Interviewer: The starting design is an 82-residue minibinder against bis(5'-nucleosyl)-tetraphosphatase [asymmetrical] from Mycoplasmatota.

The target sequence: MVMTKEKSCGAVIFRKHQDKYQFVLIQQRYGLHFGFPKGHVEKNESERMTAKREVLEETGLEVVIYDHLKEKTRYYPRQGVIKDVVYFLARAVTNEFKPQEEEIADAQWVDASDVLEKLTYKTDKEIFVSLSKKANINLWGSYASRINCVFTWKNHPHIPILWSRPPKRSCL

The starting binder: MKELYKKLEELGEKVEEELKKMPVPSEELRQFKIFALDEAYANVLIYLYEEEKKKKPKSPEELEKEVIEGFKEFIEKLFKMQ

Predicted complex (target, then binder):
């Protein structure tokens, strides 16, 4: 039997607010579950382009996608269909939500410590844990001490310094 | 301001492609450099967004010089990092 393939891309979006990490969760209008923004890949779009576009459409946020910090899932939404979903870690550049009213009931900034409890589906919880782990490895691995040397803006100290070392666990 | 955002995006994408190709001592270092580039880019965008919200923002010309020079200087240091 021939299987139809579908592909969506989305993002796990964070910000640092008042020395805490917060993540974007959206509530779907129909079914009311909490998850991450995502949508179908369109013709001639990369995974990164799809994720950035869907985030903007569903939440109104501008984000920077971390291309190498991603996770994939595969599931079977209906008979004869295989669906792949790619989620990127992304940093929010703006903070004001403009949710897509037709499909999104709500968009929220959720403290990192509350994300797992608030997510409805186990697969989304697994994505969050995996991406958080990958982000910590990339940020605080063997090159963490070099960040301070590289990221000091010699003549532009007003541009924020890249991340300080996070607390362990779910801060991001 | 649209032109500045587009110029920054294009510069970041070009540099990222170069980082994917350059010889490095380890793939861990390559992934770190790409991550650091994206972080610097995000910080520049956040700075510009906050500047636009001010009652008396810097001119686009002042911002372009400040930000492009800073981003290029950061990129040079990033390429040299071993």
């Amino acid at each position: 039997m021939v299987m139809t393939k579908e592909k969506s891309c989305g993002a796990v979006i964070f910000r640092k607010h008042q020395d805490k990490y917060q993540f974007v969760l959206i509530q779907q209008r129909y079914g009311l579950h909490f998850g991450f923004p995502k949508g179908h890949v369109e013709k001639n779009e990369s995974e990164r382009m799809t994720a950035k576009r869907e985030v903007l459409e569903e939440t109104g946020l501008e984000v920077v996608i971390y291309d190498h910090l991603k996770e994939k899932t595969r599931y079977y939404p209906r008979q004869g269909v295989i669906k792949d979903v790619v989620y990127f870690l992304a940093r929010a550049v703006t903070n004001e939500f403009k949710p897509q009213e037709e499909e999104i009931a709500d968009a929220q900034w959720v403290d990192a410590s509350d994300v797992l409890e608030k997510l409805t589906y186990k697969t989304d919880k697994e994505i969050f844990v995996s991406l958080s782990k990958k982000a910590n490895i990339n940020l605080w691995g063997s090159y963490a001490s070099r960040i301070n040397c590289v990221f000091t803006w010699k003549n532009h100290p007003h541009i924020p310094i890249l991340w300080s070392r996070p607390p362990k666990r779910s801060c991001l | 301001m649209k032109e500045l955002y587009k110029k920054l995006e294009e510069l970041g994408e070009k540099v990222e492609e170069e980082l994917k190709k350059m010889p490095v001592p380890s793939e861990e270092l390559r992934q770190f450099k790409i991550f650091a580039l994206d972080e610097a880019y995000a910080n520049v965008l956040i700075y510009l967004y906050e500047e636009e919200k001010k009652k008396k923002p810097k001119s686009p010309e002042e911002l372009e010089k400040e930000v492009i020079e800073g981003f290029k200087e950061f990129i040079e240091k990033l390429f040299k990092m071993q």

How does it sit?

Designer: Every structure and outcome here is a prediction, with no measured affinity behind it. The binder's second helix supplies most of the interface. Its F32 rests against target Y143 and I147, and its F35 against Y66, L69, L139 and W163. Binder E39 forms a salt bridge with target R91, while binder L45 and I46 cover target V93. Alongside, helix 1 reaches target R48, and helix 3 meets target F151 and W153.

Interviewer: Each round builds on the best design so far and is compared with it. What does A to P at position 36 do?

Designer: Computed binding goes down sharply. Binder A36 only grazes target F151, but it lies within helix 2. Proline lacks a backbone amide hydrogen and probably distorts that helix, leaving no reliable binding arrangement.

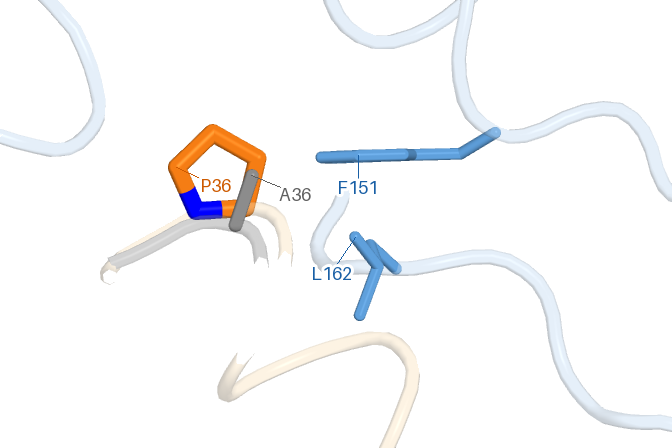
A to P at position 36, overlaid on the earlier pose near target F151 and L162, with the old side chain gray, the new orange and target residues blue. Dashes in these pictures mark polar contacts in a single prediction; the discussion ignores those that don't recur across predictions.

Interviewer: And E to D at position 9, with K to R at position 20?

Designer: The pair comes out far behind in the prediction. In helix 1, E9 only brushes target K52, and K20 target D67 and H68. Both substitutions preserve charge, so these faint contacts don't explain why the binder's placement becomes uncertain.

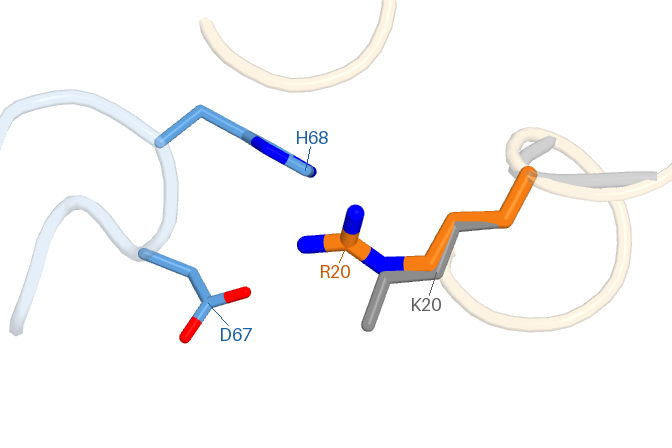
K to R at position 20, overlaid on the earlier pose beside target D67 and H68.

Interviewer: What about E to Y at position 9 alone?

Designer: It underperforms in silico. Tyrosine finds no lasting partner, and binder Y47 and E66 lose target H158, although binder E13 gains a salt bridge to target R48. Removing a negative charge near target K52 may contribute.

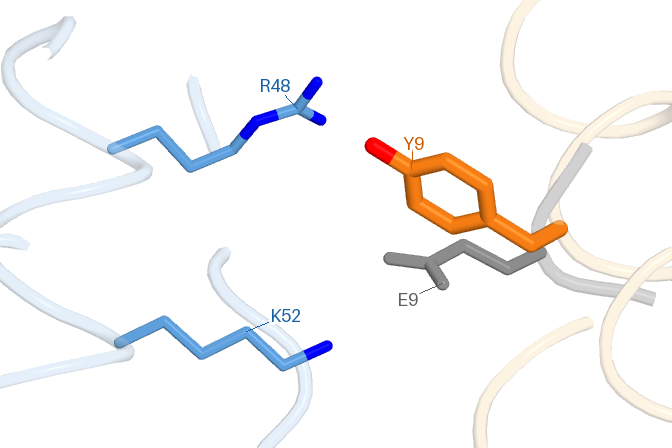
E to Y at position 9, with target R48 and K52.

Interviewer: How does E to D at position 16 fare?

Designer: It gives a poorer predicted binder. From helix 1, glutamate forms a salt bridge with target R48, despite lying near the similarly charged target D67. Aspartate, one carbon shorter, apparently cannot reach. Binder E66 also loses target H158.

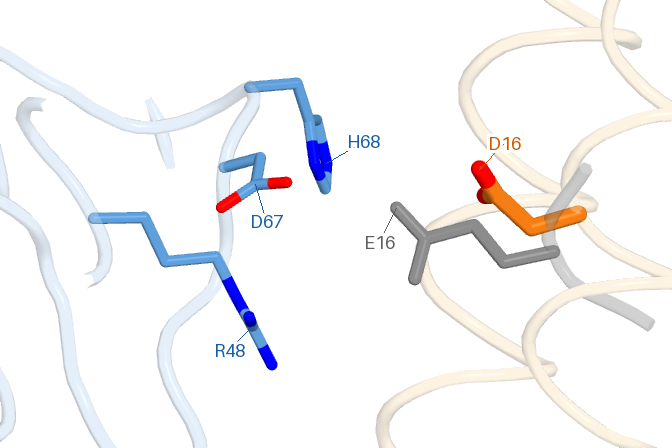
E to D at position 16, with target R48, D67 and H68.

Interviewer: And Y to I at position 47?

Designer: Computed binding goes down. This helix 2 tyrosine leans on target H158 and I159; isoleucine keeps I159 and trades H158 for W153 and H156. Binder E66 loses H158 too. Packing is gained elsewhere, so the cause is unclear, though a flat ring may fit better than a branched side chain.

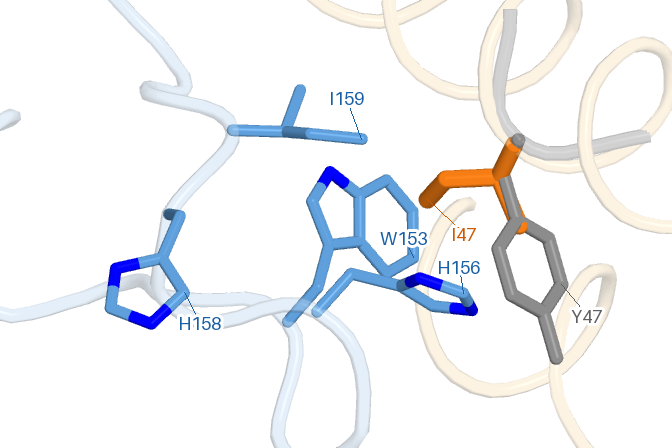
Y to I at position 47, with target W153, H156, H158 and I159.

Interviewer: What of L to R at position 29, with Q to L at position 31?

Designer: Together they are predicted to destabilize the complex severely. Early in helix 2, L29 lies against target Y143 and Q31 against target H68; afterwards, no dependable pose emerges. Adding charge at a hydrophobic contact or losing the polar amide could be responsible, but this round cannot separate them.

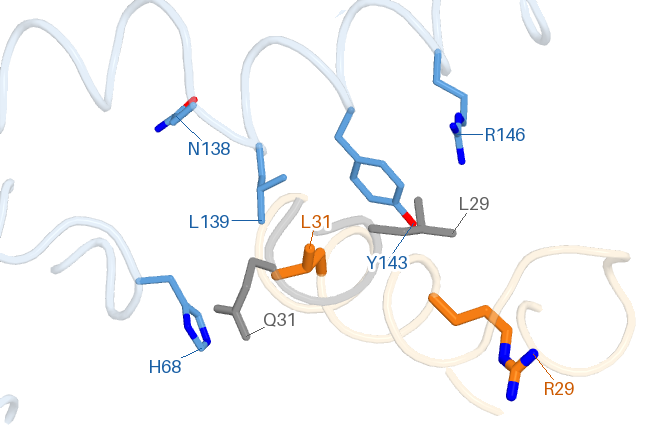
L to R at position 29 and Q to L at position 31, with target residues including H68, Y143 and R146.

Interviewer: What happens with E to N at position 39?

Designer: It is a far poorer predicted binder, with no convincing placement. E39, midway along helix 2, hydrogen-bonds to target Y66 and W163, touches L162 and pairs with R91. Asparagine is shorter and neutral, so it cannot supply that salt bridge.

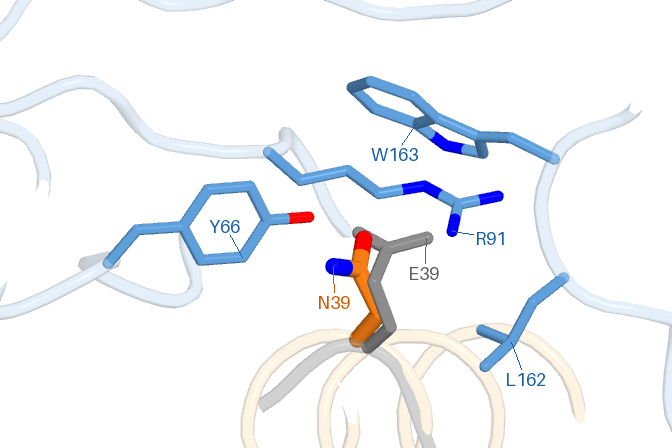
E to N at position 39, overlaid on the earlier pose among target Y66, R91, L162 and W163.

Interviewer: And Y to F at position 47, plus E to Y at position 73?

Designer: The prediction is about level. Without the hydroxyl, binder F47 meets target P160 instead of H158 and I159. In helix 3, position 73 goes from skimming target K154 to resting on H156, while binder V44 loses target W153. Gains and losses may cancel, and neither substitution is kept.

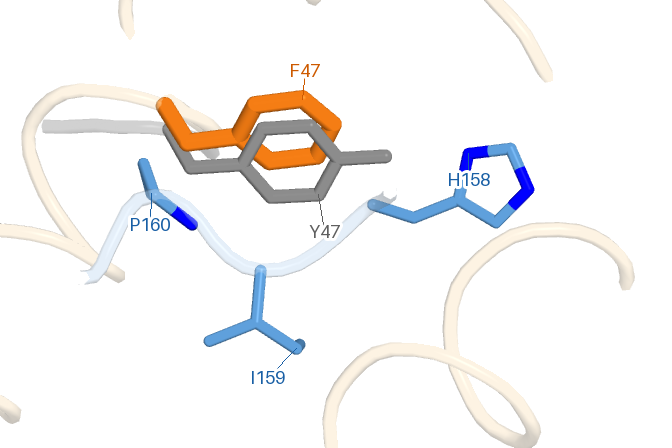
Y to F at position 47, with target H158, I159 and P160.

Interviewer: How about E to L at position 39?

Designer: Computed binding goes down steeply, and the pose is unreliable. Leucine offers bulk but cannot reproduce glutamate's hydrogen bonds or its pairing with target R91. Taken with asparagine, this suggests that the negative charge matters.

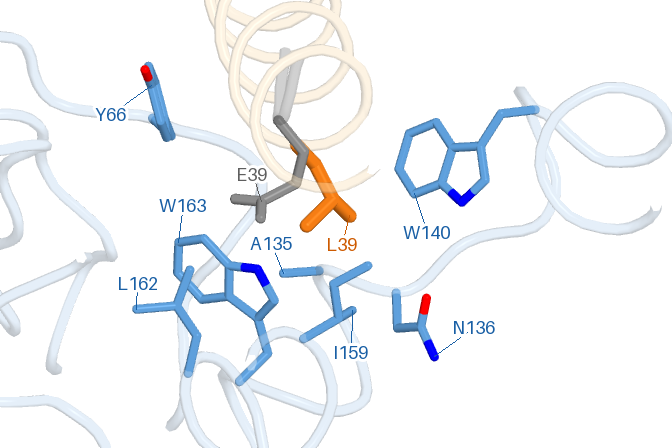
E to L at position 39, with target residues including Y66, L162 and W163.

Interviewer: What does M to D at position 81 do?

Designer: It comes out behind in the prediction. In the binder's tail, methionine lies along target R146, whereas aspartate holds no consistent contact. An acid might seem a natural partner for arginine, but a long nonpolar side chain appears more useful here.

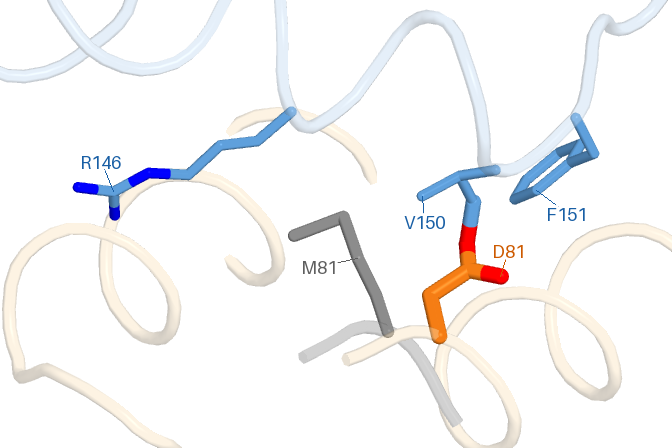
M to D at position 81, with target R146, V150 and F151.

Interviewer: And Y to H at position 47, with F to Y at position 71?

Designer: That combination underperforms badly in silico. Binder Y47 meets target H158 and I159, and F71 in helix 3 meets target W153; the variant cannot be placed with confidence. More polar rings may suit this patch poorly, though neither substitution can be blamed alone.

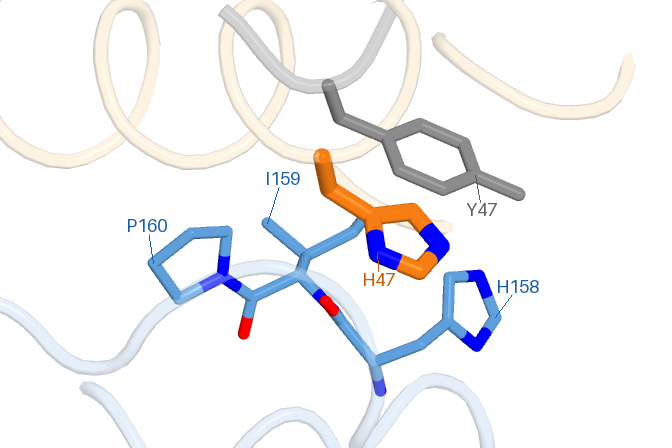
Y to H at position 47, overlaid on the earlier pose near target H158, I159 and P160.

Interviewer: What about K to E at position 55?

Designer: Computed binding goes up, making this the best design so far. Neither side chain at this loop position keeps contact with the target, and binder E66 loses target H158, so the contacts don't explain the gain. The charge reversal might act at longer range.

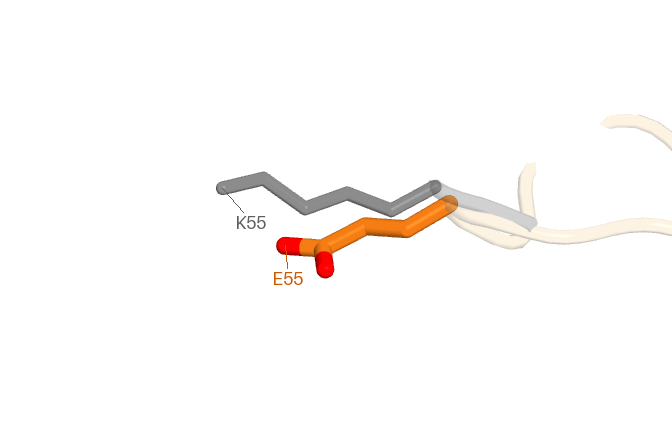
K to E at position 55, with no target residue near enough to draw.

Interviewer: How do D to E at position 38 and E to D at position 39 fare together?

Designer: They come out ahead in the prediction and are carried forward with E55. In helix 2, the longer E38 still touches target Y66 and adds a salt bridge to R48 and a hydrogen bond to the D67 backbone. Binder D39 preserves the links to target Y66 and R91, though binder K20 now sits near the likewise positive target R48. Extra reach at 38 with charge retained at 39 plausibly helps, but neither is tested alone.

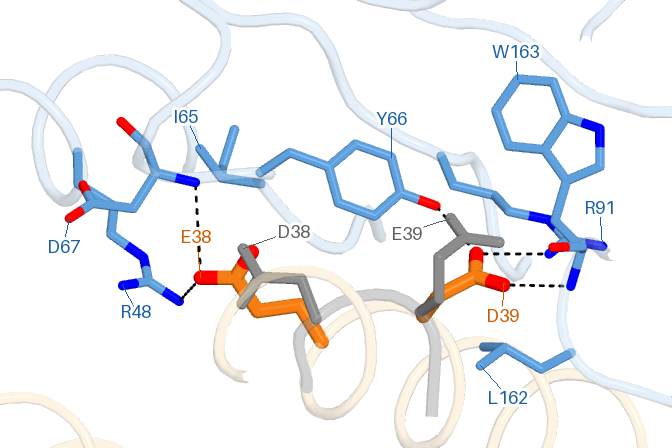
D to E at position 38 and E to D at position 39, with target residues including R48, Y66, D67 and R91.

Interviewer: And A to L at position 36?

Designer: Computed binding is essentially unchanged, so alanine stays. Neither residue steadily engages the target; elsewhere, binder Y47 picks up target H156 and binder K20 parts from target R48. Tolerance of leucine suggests that proline's problem is backbone geometry rather than size.

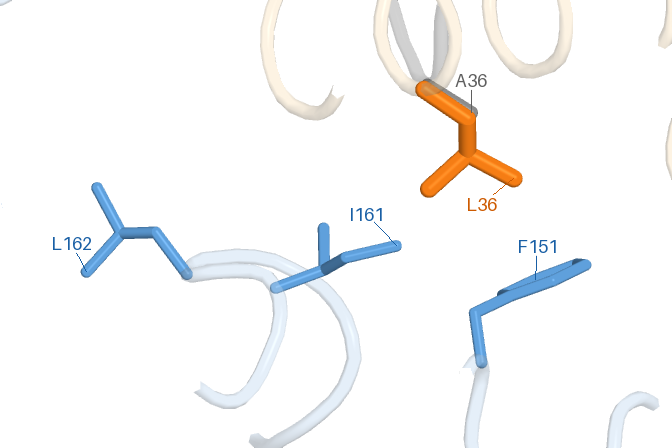
A to L at position 36, with target F151, I161 and L162.

Interviewer: What comes of L to K at position 45?

Designer: It is predicted to destabilize the complex. Lysine keeps this helix 2 position against target V93 but brings positive charge close to target K52. The pose shifts, and repulsion may outweigh new contacts such as a hydrogen bond from binder Y49 to target N95.

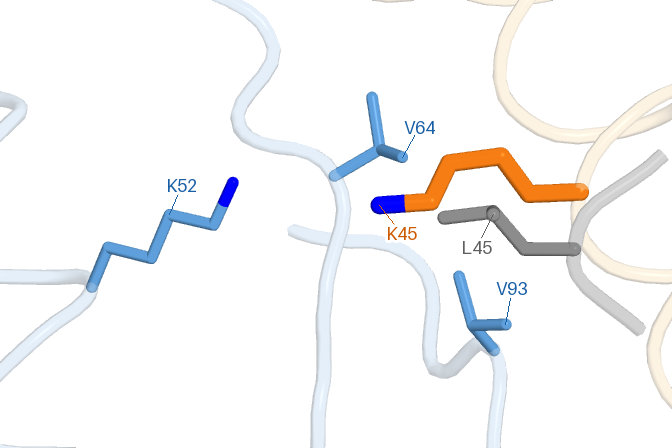
L to K at position 45, with target K52, V64 and V93.

Interviewer: And E to L at position 73?

Designer: It roughly ties in silico and is not kept. Here binder E73 hydrogen-bonds to target N155, while leucine has no regular partner, so that bond probably contributes little.

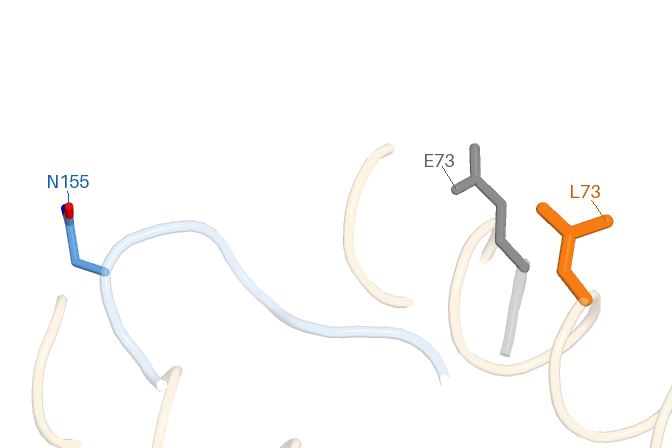
E to L at position 73, with target N155.

Interviewer: What does Y to K at position 49 do?

Designer: It makes a better predicted binder and is kept. Tyrosine, late in helix 2, rests on target T94. Lysine lies along both target V93 and T94 and forms a salt bridge with E62, while binder D39 gains contact with target I159. A hydrocarbon stem with a positive tip seems well matched to this spot.

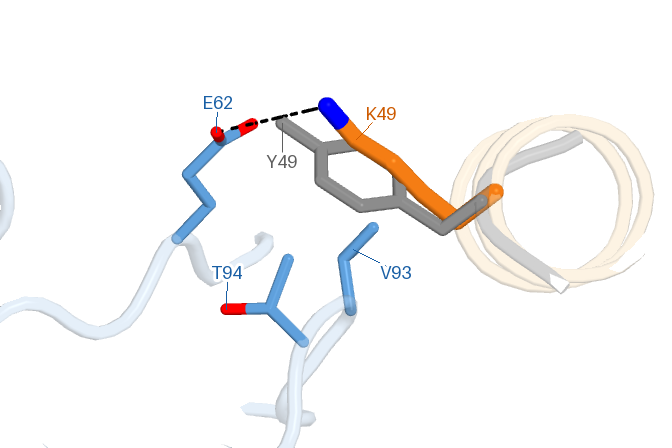
Y to K at position 49, with target E62, V93 and T94.

Interviewer: Which design is best overall?

Designer: The one combining E38, D39, K49 and E55, which far outperforms the start in silico and has a confidently predicted interface.

Its sequence: MKELYKKLEELGEKVEEELKKMPVPSEELRQFKIFALEDAYANVLIYLKEEEKKEKPKSPEELEKEVIEGFKEFIEKLFKMQ

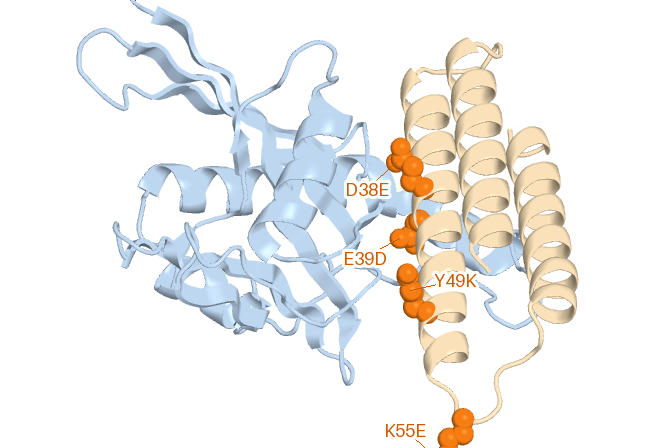
The final complex, with the target pale blue, the binder pale orange and side chains that differ from the start as orange spheres.

Interviewer: So what does this target want from a binder?

Designer: The predictions favor an unbroken central helix with hydrophobic contacts: binder F32 and F35 around target W140, Y143 and Y66, and binder L45 and I46 over target V93. Beside it, binder F74 and M81 cover target F151, W153 and R146.

They also favor well-placed charges: an acid at 39 for target R91, glutamate at 16 and probably 38 for target R48, and lysine at 49 for target E62. Glutamate at 55 is favored without direct contact.

They argue against proline at 36, a neutral residue at 39, positive charge at 45, isoleucine at 47 and aspartate at 16 or 81. Even position 9, which scarcely meets the target, deserves caution.